A phenylalanine in a loop beside a leucine and a histidine marks this site on a Serratia toxin of the type II toxin-antitoxin RelE/ParE family. The binder is a nanobody, numbered sequentially rather than by an antibody scheme. All structures and outcomes here are computed predictions, untested by experiment.

Target sequence: MGFIANDNPLAARKMKLLIMEAVIPAARHPRLFRRGRVDGTHEIPLHPNYLLVYQVLETHIRVLRVLHACRQYP

Starting nanobody: QVQLQESGGGLVQPGGSLRLSCAASGTISNLKFMGWYRQAPGKERELVASIFRYDATNYAESVEGRFTISRDNVKNTLYLQMNSLKPEDTAMYYCRDFRTDSWGQGTQVTVSS

In silico complex, binder last:
């Protein structure tokens, strides 16, 4: 959120809303979304260009980062 | 608070088609994180199809290529188009709103000759 807020405050607000909206179903259904590359993590499509990565813990989930969904490294 | 009501189930021959509907209503319905589940006699409910923001969809292996999940945000209705139906598709079908953890009442689909 900080990176997006520095460049475009309106886009940062929209991203925050997308994250907050996605966290609710993820917290209720920790394993609903696609598994991430690291064990115990999952990925939520927030936007065509962005994924939310979260970790499943014993009593809650922990948001780890937002990744650029289409980004590829050779 | 979200209320979900499924319809469109029935008796159909193998190879036939059905279209299920799930009408959503209530103060906070928005269809952004929805799914269809089914429960055959003696089995656990299983996720059949899900649809997330920007039409990101997922299907159980057993139905991929035959079933299509979709939604109409104007009508506030979730759909499951079921083609090439098989006897093993016989089950009670439920829609679920993942944000509110709400279920519909279910609609019966029976596939038999």
């Amino acid at each position: 959120m900080g990176f997006i807020a520095n460049d475009n405050p309106l886009a940062a607000r929209k991203m925050k809303l997308l994250i907050m909206e996605a966290v609710i179903p993820a917290a209720r259904h920790p394993r609903l979304f696609r598994r991430g590359r690291v064990d115990g993590t999952h990925e939520i499509p927030l936007h065509p260009n962005y994924l939310l990565v979260y970790q499943v813990l014993e009593t809650h989930i922990r948001v780890l980062r937002v990744l650029h969904a289409c980004r590829q490294y050779p | 608070q979200v209320q979900l009501q499924e319809s469109g189930g029935g008796l159909v021959q193998p190879g036939g088609s059905l279209r299920l509907s799930c009408a959503a209503s209530g103060t906070i319905s928005n269809l952004k994180f929805m799914g269809w589940y089914r429960q055959a006699p003696g089995k656990e409910r299983e996720l059949v199809a899900s649809i997330f923001r920007y039409d990101a969809t997922n299907y159980a292996e057993s139905v991929e290529g035959r079933f299509t999940i979709s939604r109409d945000n104007v009508k506030n209705t979730l759909y499951l188009q079921m083609n090439s139906l098989k006897p093993e598709d016989t089950a009670m079908y439920y829609c679920r709103d993942f944000r509110t953890d709400s279920w519909g009442q279910g609609t019966q689909v029976t596939v038999s000759s």

Each round changes the baseline, the best design so far. Substituted residues always belong to the binder.

## Round 1

Histidine goes in place of Phe52, valine of Ala56, leucine of Phe98 and phenylalanine of Arg99. The old residues together touch target Ile24, Arg28, His29, Leu32, Phe33 and Pro45. The variant is predicted to bind worse. The model cannot place it reliably, and no single substitution can be blamed.

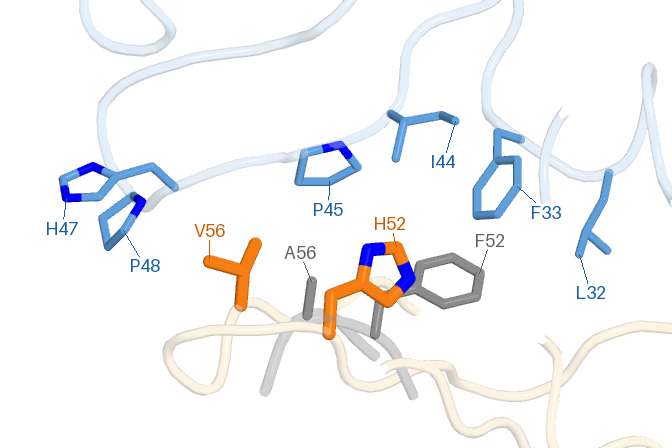
Binder His52 and Val56 near target Leu32, Phe33 and Pro45, with old side chains gray, new ones orange and target residues blue. These views use one predicted model apiece and draw its polar contacts as dashes; a bond that most other predictions lack is treated as absent in the text.

## Round 2

Leucine goes in place of Arg96, which grazes target His29. This is predicted to boost binding and joins the baseline. Leu96 only brushes target Leu32, but the nanobody shifts: its Leu47 reaches target Leu32 and Phe33, while its Lys32 loses a salt bridge to target Glu21. Removing a charge beside a hydrophobic patch may allow the new fit.

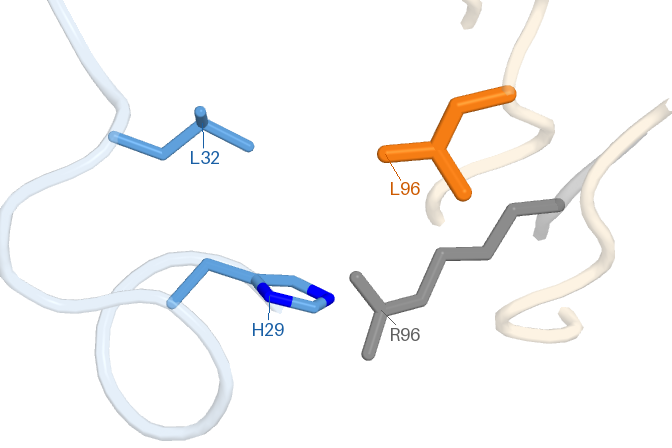
Leucine in place of Arg96, with target His29 and Leu32.

## Round 3

Serine goes in place of Asp101, which lies against target Arg28 and hydrogen-bonds to His29. The result is a predicted loss. Ser101 hardly reaches Arg28, and binder Phe98 loses its backbone hydrogen bond there. In this pose, the acid probably helps hold CDR3 near the arginine.

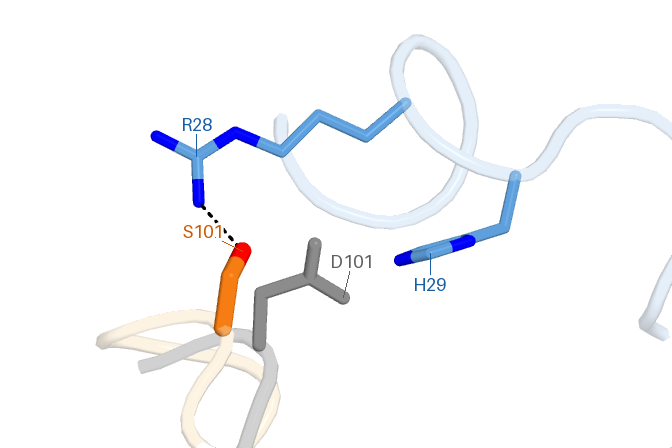
Serine in place of Asp101, with target Arg28 and His29.

## Round 4

Glutamate goes in place of both Asn58 and Tyr59, aspartate of Thr100 and tyrosine of Asp101. Asn58 touches target Arg34 and Pro45, Tyr59 makes a backbone hydrogen bond to Arg34, Thr100 has no steady partner, and Asp101 meets Arg28 and His29. By the model, the variant is less likely to bind. Glu58 gains a salt bridge to target Arg34 but sits near Glu43, and Tyr101 rests on target His29 and Leu32 without the old hydrogen bond. Repulsion or that lost bond may outweigh the bridge.

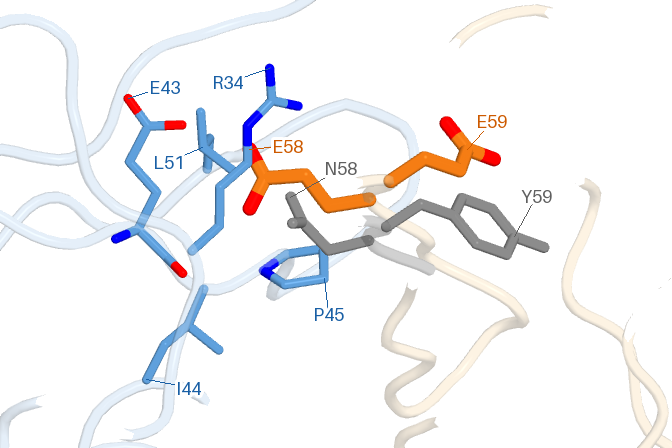
Glutamate in place of Asn58 and Tyr59, near target Arg34, Glu43 and Pro45.

## Round 5

Tyrosine goes in place of binder Phe33, which sits against target Pro25, Phe33 and Ile44. Predicted binding diminishes. The pose shifts, and the ring trades Ile44 for target Glu21 and Ala22. The added hydroxyl may fit poorly in this baseline's hydrophobic niche.

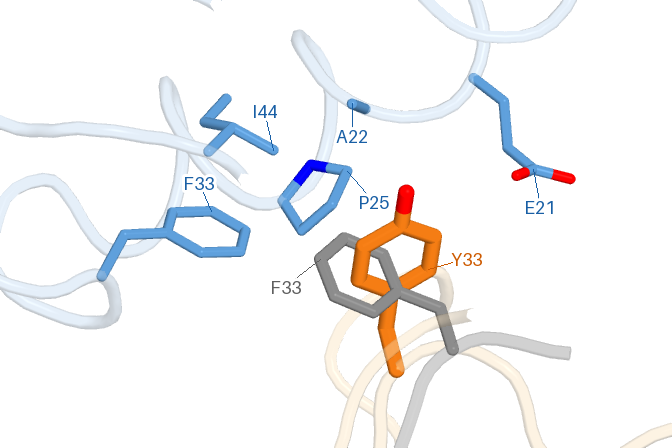
Tyrosine in place of binder Phe33, with target Glu21, Ala22, Pro25, Phe33 and Ile44.

## Round 6

Serine goes in place of Arg99, now only skimming target Arg28. The model expects worse binding. Serine skims it too, and binder Phe52 loses target Pro45. The local contacts offer no explanation.

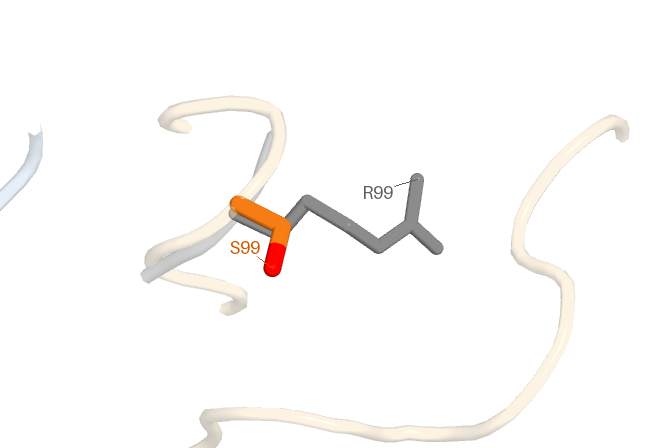
Serine in place of Arg99, with no target residue near enough to draw.

## Round 7

Tyrosine goes in place of binder Phe33, methionine of Ala56, threonine of Tyr59 and tryptophan of Phe98. The phenylalanines cover target Pro25, Leu32, Phe33 and Ile44, Ala56 touches Pro45, His47 and Pro48, and Tyr59 bonds to Arg34. Together the substitutions give a predicted loss. Met56 adds target Leu46 and Tyr33 hydrogen-bonds to target Glu21, but Trp98 keeps only target Phe33 and drops a backbone bond to Arg28. The larger ring may fit badly, though it is not tested alone.

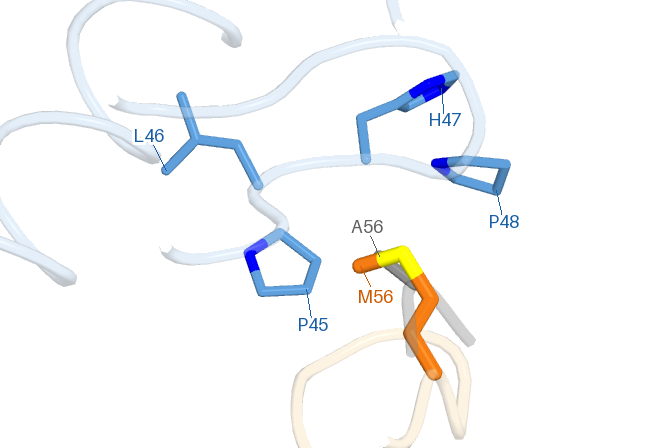
Methionine in place of Ala56, with target Pro45, Leu46, His47 and Pro48.

## Round 8

Aspartate goes in place of Tyr54, which leans on target Lys14, Leu18 and His47. Binding is predicted to be far worse. Asp54 barely reaches target His47 and Pro48, and neighbouring binder residues lose contacts too. A short, charged side chain probably cannot cover the surface that the ring does.

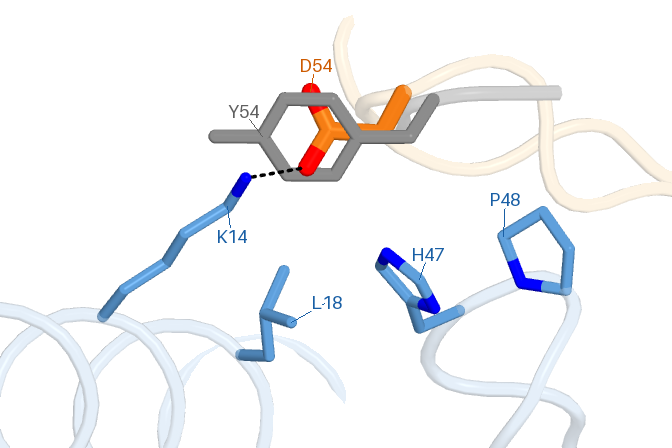
Aspartate in place of Tyr54, with target Lys14, Leu18, His47 and Pro48.

## Round 9

Tyrosine goes in place of binder Phe33, valine of Arg53, and serine of both Arg99 and Asp101. Binder Phe33 touches target Pro25, Phe33 and Ile44, Arg53 touches Leu18 and forms a salt bridge with Glu21, Arg99 skims Arg28, and Asp101 meets Arg28 and His29. The set is predicted to bind better and becomes the baseline.

The nanobody shifts, bringing its Tyr33 onto target Ala22, Pro25 and Phe33, and its Val53 onto target Leu46. Ser99 makes a backbone hydrogen bond to target Arg28, Ser101 bonds to His29, and binder Lys32 regains Glu21. Three of these substitutions are predicted losses alone, so they may work only in the new pose. Val53 is never isolated and cannot take the credit.

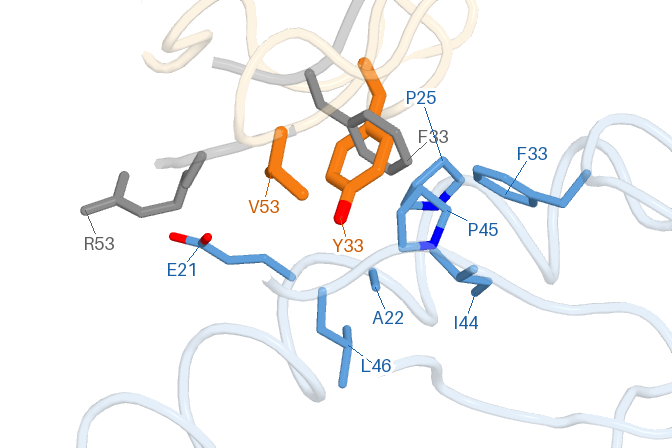
Tyrosine in place of binder Phe33 and valine of Arg53, near target Glu21, Pro25, Phe33 and Leu46.

## Round 10

Glutamate goes in place of Lys32, glycine of Ala56, phenylalanine of Leu96 and aspartate of Ser99. The old residues meet target Glu21, Pro45, His29 (faintly) and Arg28, respectively. A large predicted loss follows, with no dependable pose. Setting an acid opposite target Glu21 is one plausible cause.

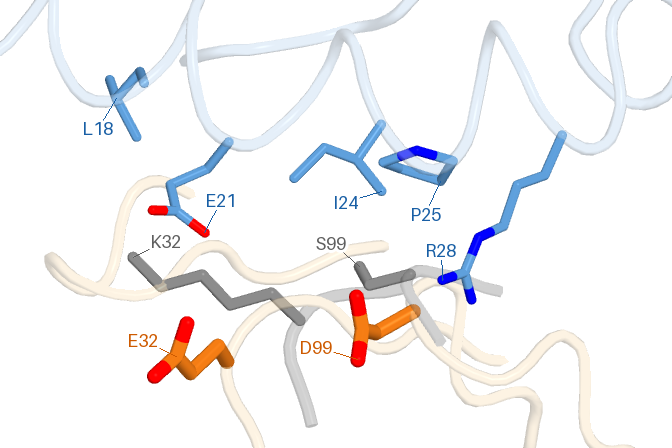
Aspartate in place of Ser99 and glutamate of Lys32, near target Glu21, Ile24 and Arg28.

## Round 11

Isoleucine goes in place of Phe52, which lies across target Leu32, Phe33 and Pro45. The nanobody is much less likely to bind, by the model, and finds no settled position. Isoleucine is also hydrophobic, so the ring's size and flat shape seem to matter.

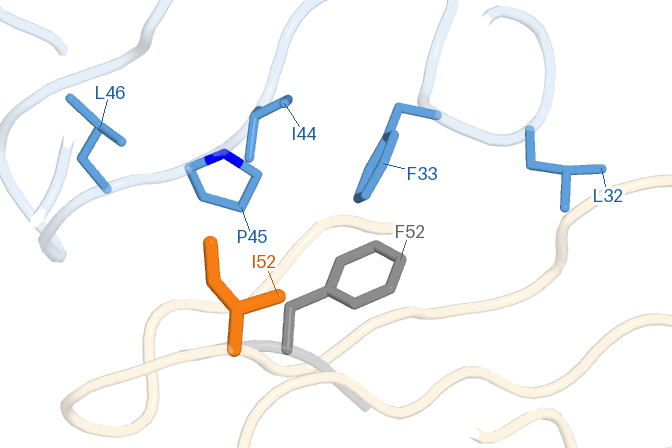
Isoleucine in place of Phe52, with target Leu32, Phe33 and Pro45.

## Round 12

Asparagine goes in place of Lys32, the salt-bridge partner of target Glu21. This is predicted to diminish binding sharply. Asn32 scarcely touches the glutamate, presumably lacking both the reach and the charge.

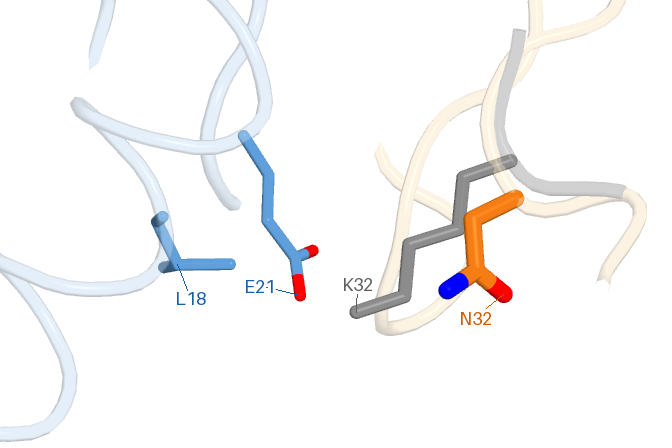
Asparagine in place of Lys32, with target Leu18 and Glu21.

## Round 13

Valine goes in place of Ser101, which hydrogen-bonds to target His29. Predicted binding falls steeply, and the pose becomes uncertain. Valine's side chain cannot hydrogen-bond, and its branches may crowd the histidine.

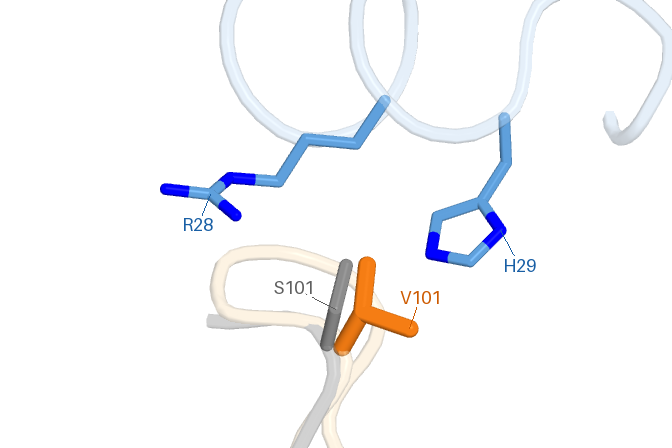
Valine in place of Ser101, overlaid on the baseline pose beside target Arg28 and His29.

## Round 14

Arginine goes in place of Lys32, threonine of Leu96, glutamine of Phe98 and histidine of Ser99. Lys32 pairs with target Glu21, Leu96 grazes His29, Phe98 covers His29 and Leu32, and Ser99 bonds to Arg28. The variant is predicted to bind far worse. No reliable complex emerges, and losing the ring at binder position 98 is only one possible cause.

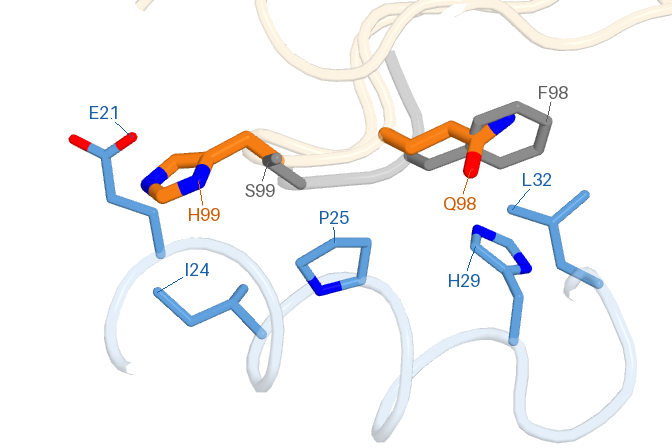
Glutamine in place of Phe98 and histidine of Ser99, near target Pro25, His29 and Leu32.

## Round 15

Leucine goes in place of Thr100, which just brushes target Arg28. The outcome is a predicted loss. Leucine makes the same faint contact, so the interface gives no clear reason.

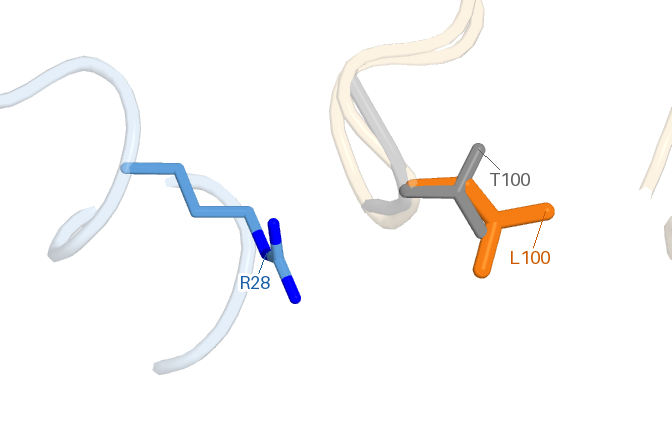
Leucine in place of Thr100, with target Arg28.

## Round 16

Arginine goes in place of Lys32, leucine of Tyr33, isoleucine of Tyr54 and tryptophan of Phe98. Lys32 holds target Glu21, Tyr33 covers Ala22, Pro25 and Phe33, Tyr54 covers Leu46 through Pro48, and Phe98 covers His29 and Leu32. The model makes binding far less likely and leaves the pose unresolved. Changing three contact rings together probably spoils the fit.

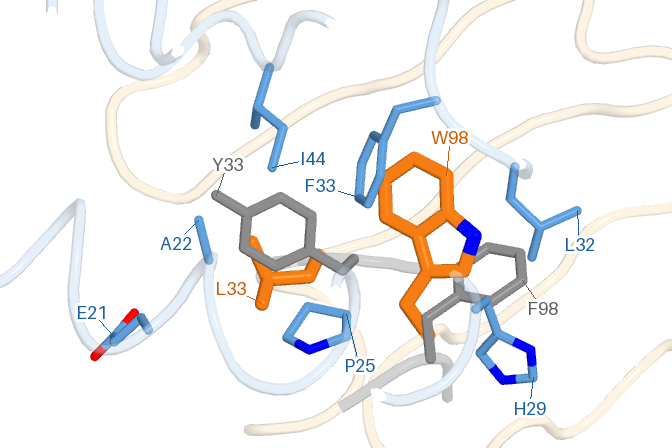
Leucine in place of Tyr33 and tryptophan of Phe98, near target Pro25, His29, Leu32 and Phe33.

## Round 17

Valine goes in place of Ser99, which makes a backbone hydrogen bond to target Arg28. The predicted loss is large. Val99 rests on target Glu21 and Pro25 instead, suggesting that it draws CDR3 away from that bond.

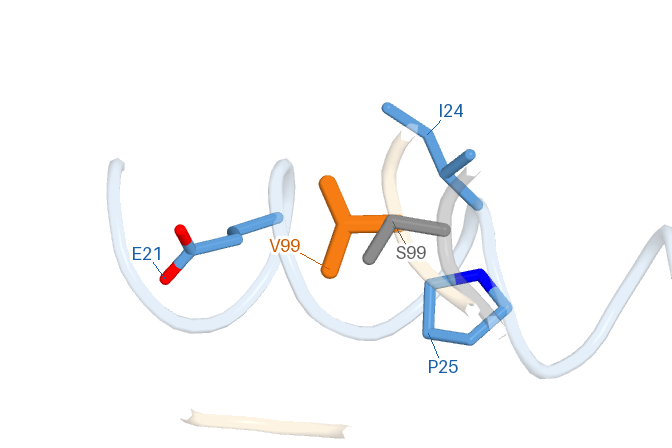
Valine in place of Ser99, with target Glu21, Ile24 and Pro25.

## Round 18

Aspartate goes in place of Val53, phenylalanine of Tyr54, valine of Ala56 and asparagine of Phe98. The first three line target Pro45 through Pro48, while Phe98 meets His29 and Leu32. Much worse binding is predicted, with no trustworthy pose. Polar side chains facing target Leu46 and Leu32 may be responsible, though neither is tested alone.

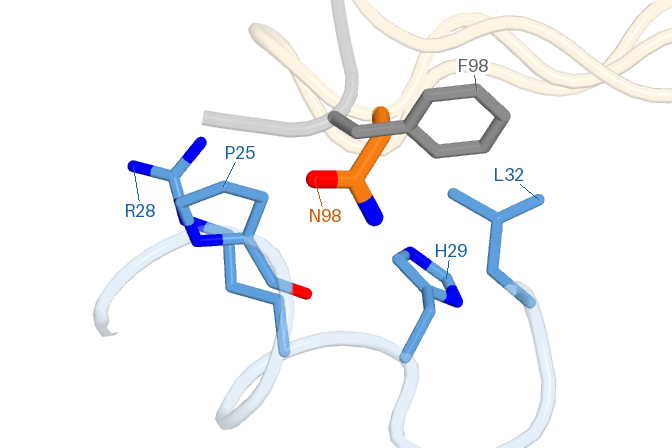
Asparagine in place of Phe98, with target Pro25, Arg28, His29 and Leu32.

## What the target wants

The best design is the round 9 baseline, carrying Tyr33, Val53, Leu96, Ser99 and Ser101. It is predicted to bind far better than the start, with moderate confidence in its interface.

Final nanobody: QVQLQESGGGLVQPGGSLRLSCAASGTISNLKYMGWYRQAPGKERELVASIFVYDATNYAESVEGRFTISRDNVKNTLYLQMNSLKPEDTAMYYCLDFSTSSWGQGTQVTVSS

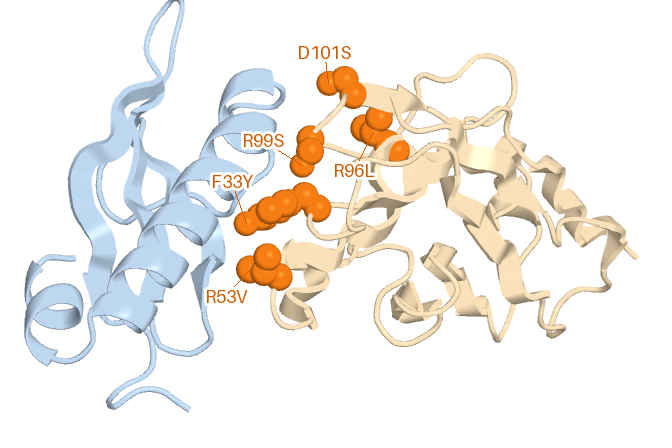
The final complex, with the target pale blue, the binder pale orange and side chains that differ from the start as orange spheres.

The predictions favor aromatic rings over the target's hydrophobic surface: binder Phe52 on Leu32, Phe33 and Pro45, and binder Tyr54 along Leu46 through Pro48. Binder Tyr33 and Phe98 extend this cover, with Val53 and Ala56 filling in, though the evidence for these comes from combined substitutions. Leucine is favored over arginine at binder position 96.

At the edges, the final pose favors binder Lys32 opposite target Glu21, and small polar residues at binder positions 99 and 101 for hydrogen bonds to target Arg28 and His29. The model disfavors isoleucine at binder position 52, aspartate at 54, asparagine at 32, valine at 99 or 101, and leucine at 100. These preferences can depend on the pose, since substitutions predicted to hurt alone can belong to a better combination.